# Nanobody variants against ribosomal protein bL17

The target is bL17, a protein of the large subunit of the bacterial ribosome. The site combines a helical surface with neighboring strands and loops.

Target sequence: MKHQKNFKRLNMAGPLRMAVLRNQVISLIMNGSLTTTKARAKEARRFAERLVTLARGGNEMTLRRRAKALLPYKEEALVKLFKEIAPRYIERPGGYTRVLLLGRRMSDTAEMARIEWV

Starting nanobody (VHH) sequence: QVQLVESGGGLVQAGGSLRLSCAASGFHFSINAMAWFRRAPGKEREFVAAILLVTGQTFYTDSVKGRFTISRDHAKNTVSLQMNSLRPEDTAVYYCATNLGDMDFEYWGQGTRVTVSA

Residues are numbered sequentially along each chain, not by an antibody scheme. The target's helices contribute residues from Pro15 to Ser27 as well as Arg40, its strands Leu34 to Thr37 and Met112, and its loops residues such as Tyr73. All structures and effects on binding are computed estimates, untested by experiment.

Every mutation is made in the binder and judged against the running best, initially the starting design.

## 1. Leu52 to Asp

Mutating Leu52 to Asp in CDR2 pushes predicted binding downward. Neither this variant nor the starting design can be placed reliably on the target, so contacts cannot explain the decline.

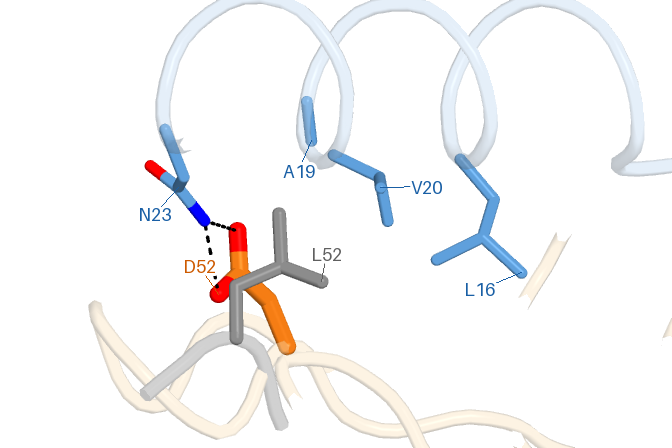
Leu52 to Asp near target Leu16, Ala19, Val20 and Asn23, with the old side chain gray, the new one orange and target residues blue. The close-ups each come from a single predicted structure, whose polar contacts are dashed; the text follows the consensus of the predictions, so the two can differ.

## 2. Asn32 to Gln

CDR1 receives the mutation Asn32 to Gln, and the predicted outcome is an improvement. A defined pose emerges, in which Gln32 hydrogen bonds to target Asn23 through both backbone and side chain and rests against target Leu34. The longer amide may reach these partners more easily. This variant becomes the running best.

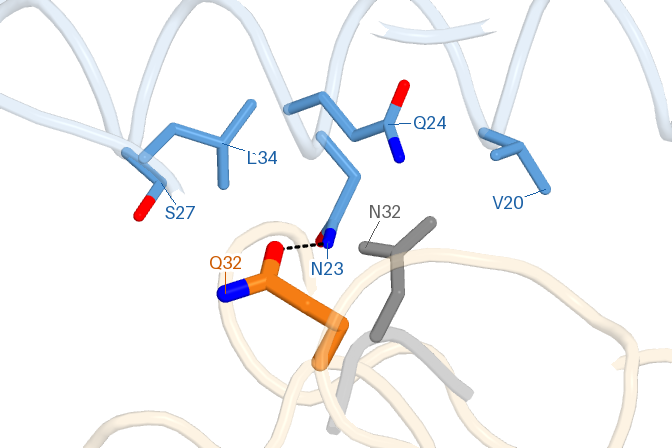
Asn32 to Gln beside target Asn23, Gln24 and Leu34.

## 3. Phe59 to Tyr and Gly101 to Gln

With Phe59 to Tyr in CDR2 and Gly101 to Gln in CDR3, modeled recognition of the target is far poorer. Previously, Phe59 lay against target Leu16 and Ala19, and the Gly101 backbone hydrogen bonded to target Gln24 and Thr36. The variant has no reliable pose, and neither mutation can be blamed alone.

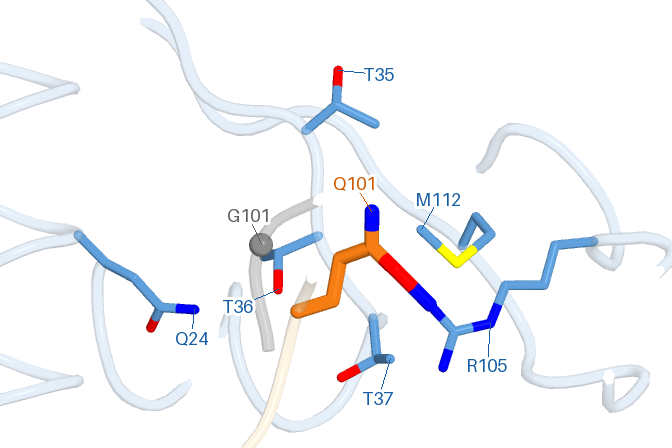
Gly101 to Gln near target Gln24, Thr36 and Thr37.

## 4. Leu52 to Ala

Changing Leu52 to Ala lowers predicted binding. Leucine covers target Ala19, Val20 and Asn23, whereas alanine only grazes Ala19 and Asn23. The binder shifts, gaining packing on target Pro15 and Leu16 but losing hydrogen bonds to Asn23 and Thr36. Together with the aspartate result, this suggests that the helix needs a sizable nonpolar partner here.

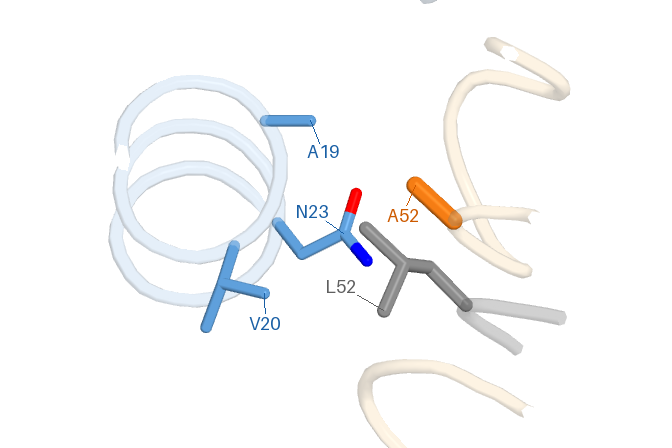
Leu52 to Ala facing target Ala19, Val20 and Asn23.

## 5. Leu53 to Thr

The mutation is Leu53 to Thr in CDR2, and computed binding improves. Leucine hardly reaches target Asn23, but threonine hydrogen bonds to it, a plausible source of the gain. As the pose shifts, binder Phe29 settles on target Thr35 and Met112, while the binder's Gly101 loses its backbone bonds to target Gln24 and Thr36. Thr53 joins Gln32 in the running best.

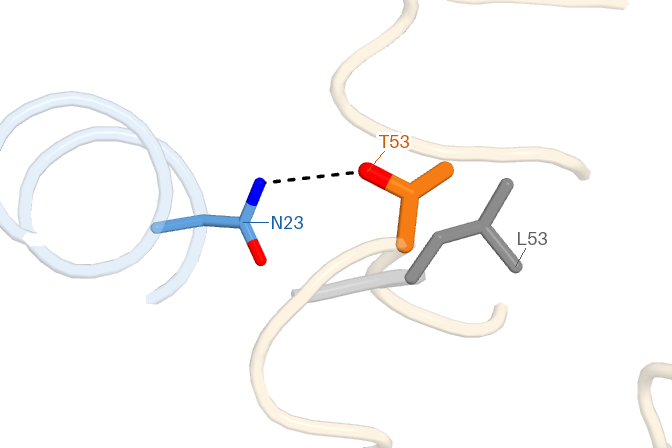
Leu53 to Thr beside target Asn23.

## 6. Tyr107 to His

In the Tyr107 to His variant, predicted recognition is about the same. This CDR3 tyrosine only brushes target Arg105, and histidine makes no lasting contact, suggesting a peripheral position. The salt bridge to Arg105 passes from binder Glu106 to Asp102. The running best keeps tyrosine.

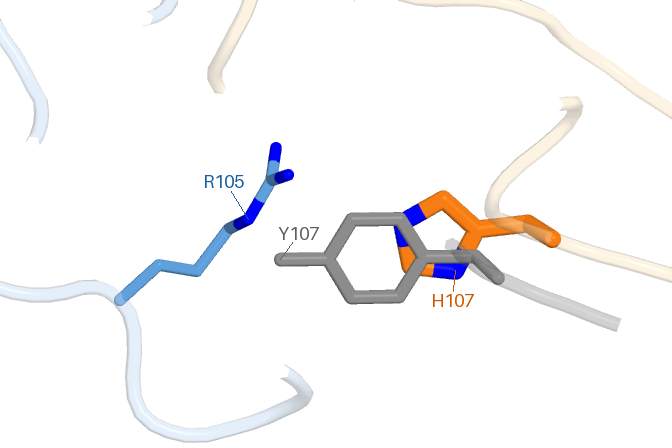
Tyr107 to His near target Arg105.

## 7. Gln32 to Met

Mutating Gln32 to Met moves predicted binding downward. Methionine keeps the backbone bond to target Asn23 and packs against Asn23 and Gln24, but loses glutamine's side-chain hydrogen bonds to both. Binder Phe29 also leaves target Met112. Packing alone appears to be a poor substitute for an amide here.

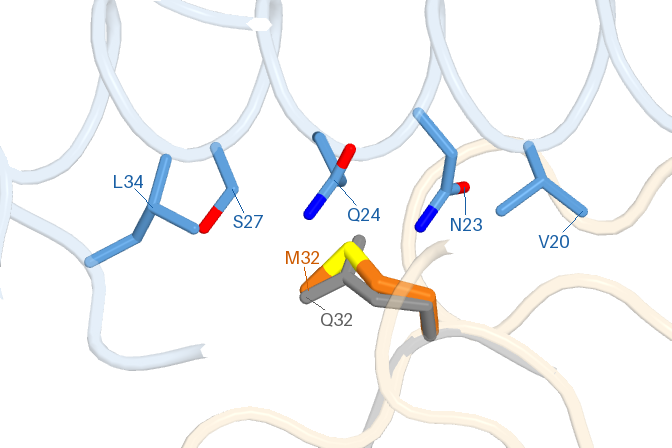
Gln32 to Met beside target Asn23 and Gln24.

## 8. Phe29 to Val and Gln57 to Tyr

Two mutations are made, Phe29 to Val in CDR1 and Gln57 to Tyr in CDR2. The expected outcome for binding is a decline. In a shifted pose, valine gives up the ring's packing on target Thr35 and Met112 and merely skims Ser27 and Asn31. Tyr57 still lies against target Tyr73 but lacks glutamine's hydrogen bond to it. Either loss could be responsible.

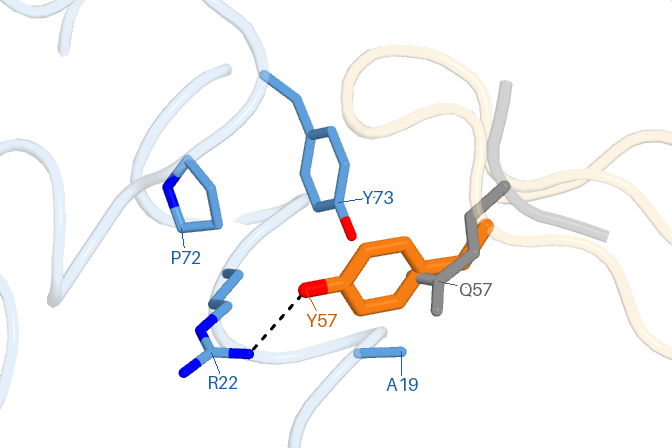
Gln57 to Tyr near target Arg22, Pro72 and Tyr73.

## 9. Glu106 to Trp

With Glu106 to Trp in CDR3, modeled recognition is essentially unchanged. Glutamate's packing and salt bridge with target Arg105 disappear, and tryptophan only grazes target Gln4 and Phe7. The bridge may be dispensable, or offset by new packing on target Thr37 and Asp108 as the pose moves. The mutation is not carried forward.

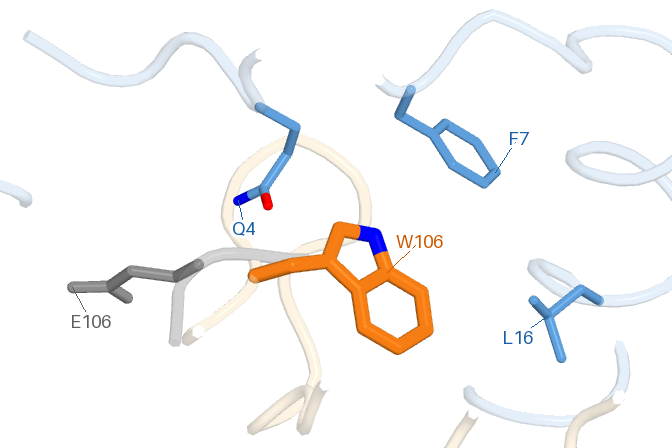
Glu106 to Trp near target Gln4, Phe7 and Leu16, with the old binder overlaid on the new pose.

## 10. Gly101 to Asn

Changing Gly101 to Asn weakens predicted binding. In the running best, the glycine backbone hydrogen bonds to target Arg40; asparagine loses this bond and scarcely meets target Thr37. The loop may need glycine's small size or flexibility, which would also fit variant 3.

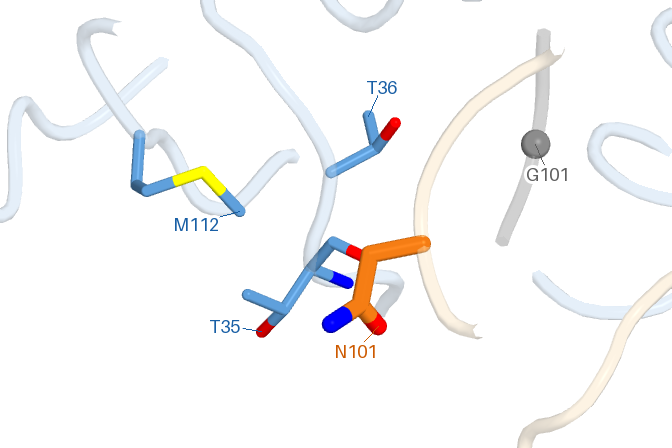
Gly101 to Asn near target Thr35, Thr36 and Met112, with the old binder overlaid on the new pose.

## 11. Gln32 to Asn and Asp102 to Gly

The binder takes Gln32 to Asn in CDR1 and Asp102 to Gly in CDR3, and predicted binding improves. Asn32, the starting residue, retains backbone and side-chain bonds to target Asn23 and packing on Gln24, though not the bond to the Gln24 backbone. Asp102 rested on target Arg40, whereas glycine only brushes Val20 and Arg40. The pose shifts, bringing binder Asn99 onto target Val20. The two effects are not separated, and both mutations enter the running best.

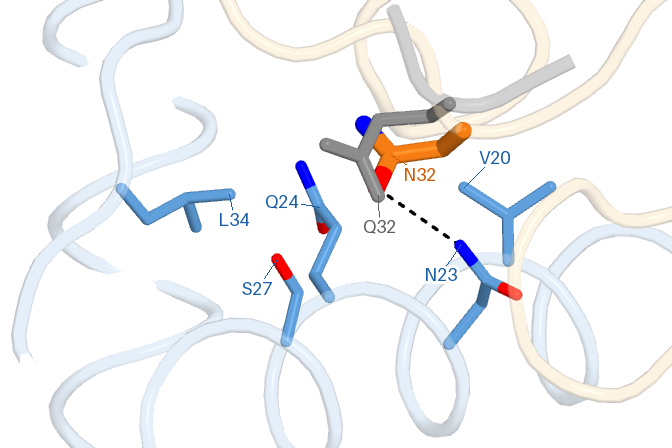
Gln32 to Asn beside target Val20, Asn23 and Gln24.

## 12. Asp104 to Glu

In the Asp104 to Glu variant, computed recognition is poorer. This CDR3 aspartate forms a salt bridge with target Arg40, while glutamate makes only faint contact with target Arg9 through Met12. Hydrogen bonds rearrange elsewhere in CDR3, and packing on target Arg17 and Val20 is lost. Charge is conserved, so side-chain length appears to matter.

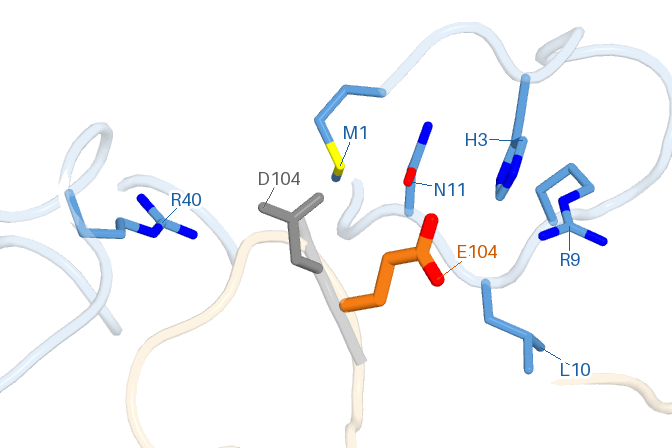
Asp104 to Glu near target Arg9, Leu10, Asn11 and Arg40.

## 13. Phe29 to Gln and Gly102 to Glu

Together, Phe29 to Gln and Gly102 to Glu push predicted binding sharply downward. Gln29 only skims the target Thr35 and Met112 surface that phenylalanine covered. Glu102 gains packing and a hydrogen bond at target Thr37, but the pose shifts and binder Asn99 leaves target Val20. Each mutation's share is unresolved.

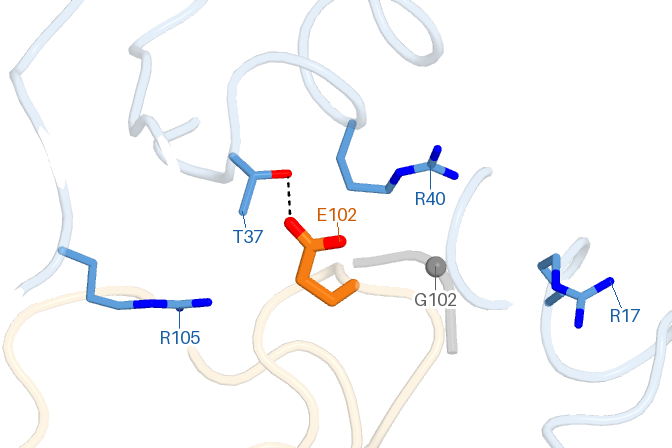
Gly102 to Glu near target Thr37, Arg40 and Arg105.

## 14. Asp104 to Ser

The mutation is Asp104 to Ser, and the modeled outcome is a decline in binding. Neutral serine cannot form the salt bridge with target Arg40 and lightly touches Lys8, Leu10 and Met12 instead. Binder Asn99 again loses its packing on target Val20. A small polar group seems insufficient.

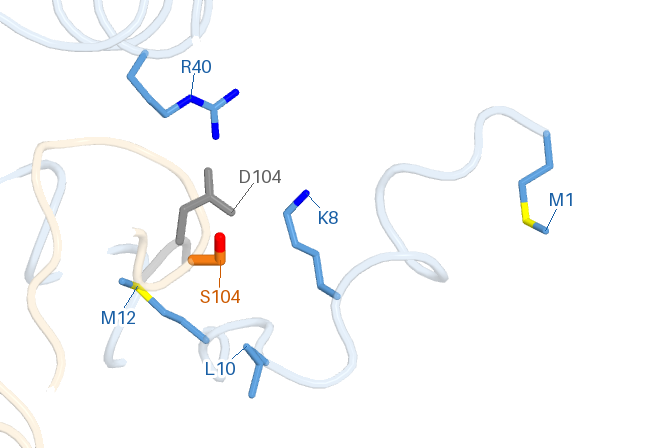
Asp104 to Ser near target Lys8, Leu10, Met12 and Arg40.

## 15. Gly102 to Ala

With Gly102 to Ala, predicted recognition is far poorer. Both residues only graze target Val20 and Arg40, and packing on Val20 passes from binder Asn99 to Asn32. These contacts do not explain so large a drop. The present loop conformation may depend on glycine, although earlier running bests accommodated aspartate.

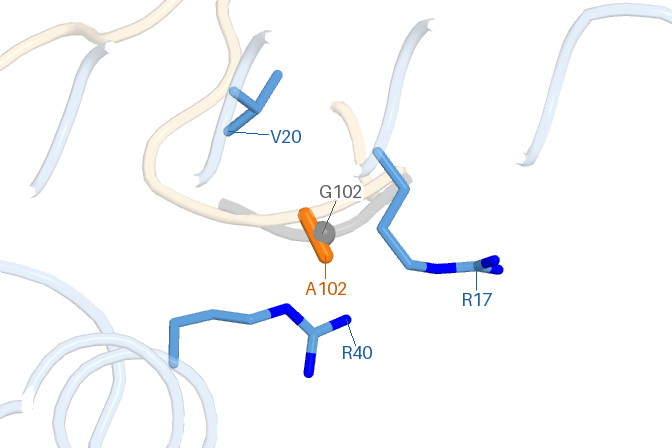
Gly102 to Ala near target Arg17, Val20 and Arg40.

## 16. Asp104 to Asn

Mutating Asp104 to Asn drives predicted binding steeply downward. Asparagine resembles aspartate in shape but lacks its charge, and no stable contact replaces the salt bridge to target Arg40. All three substitutions here lose that bridge, suggesting that it requires both negative charge and a short side chain.

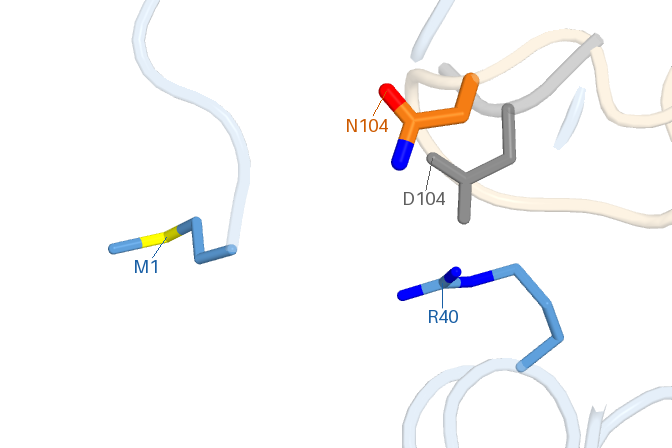
Asp104 to Asn near target Met1 and Arg40.

## 17. Ile31 to Leu

CDR1 receives Ile31 to Leu, and the computed outcome is a large decline in binding. Isoleucine has no persistent target contact, whereas leucine lies against target Leu34 and Thr35. The pose shifts and CDR3 gains contacts, but binder Phe29 leaves target Thr35 and Met112, and binder Asn32 loses its backbone bond to target Asn23. The new packing may displace more valuable interactions.

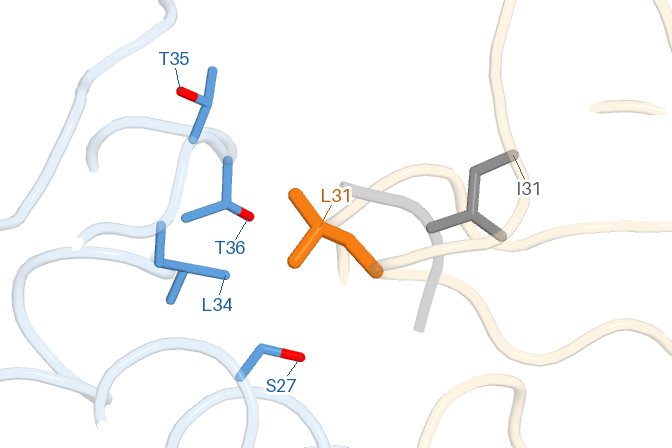
Ile31 to Leu near target Ser27, Leu34 and Thr35.

## The best design and what the target favors

Variant 11 is the best overall, with predicted binding far better than at the start and an interface modeled with moderate confidence. Because position 32 returns to asparagine, its only net mutations are Leu53 to Thr and Asp102 to Gly.

Final sequence: QVQLVESGGGLVQAGGSLRLSCAASGFHFSINAMAWFRRAPGKEREFVAAILTVTGQTFYTDSVKGRFTISRDHAKNTVSLQMNSLRPEDTAVYYCATNLGGMDFEYWGQGTRVTVSA

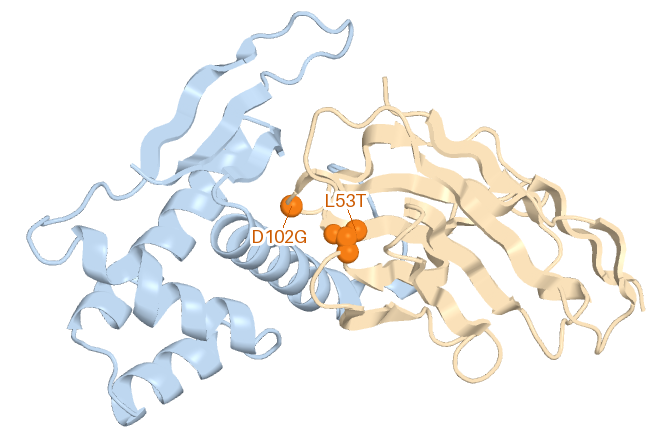
The final complex, with the target pale blue, the binder pale orange and side chains that differ from the start as orange spheres.

The predictions favor a binder that surrounds target Asn23 with hydrogen bonds, supplied by an amide at position 32, threonine at 53 and the backbones of Val54 and Thr55. Large nonpolar side chains, binder Leu52 and Phe59, cover the adjoining target Pro15, Leu16, Ala19 and Val20. On the strands, binder Phe29 lies over target Thr35 and Met112, and binder Ser30 bonds to the Thr35 backbone. Binder Gln57 adds a hydrogen bond to target Tyr73.

In CDR3, the models favor glycine at 101 and 102 and aspartate at 104, opposite target Arg40. Binder Asn99 and Met103 rest on target Val20 and Arg17, and the binder's Leu100 backbone bonds to target Gln24 and Thr36. Binder positions 106 and 107 each tolerate the one replacement tried. The predictions argue against shrinking or charging Leu52, removing the amide at 32, adding side chains to the two glycines, lengthening or neutralizing Asp104, and gaining contact at position 31 at the expense of its CDR1 neighbors.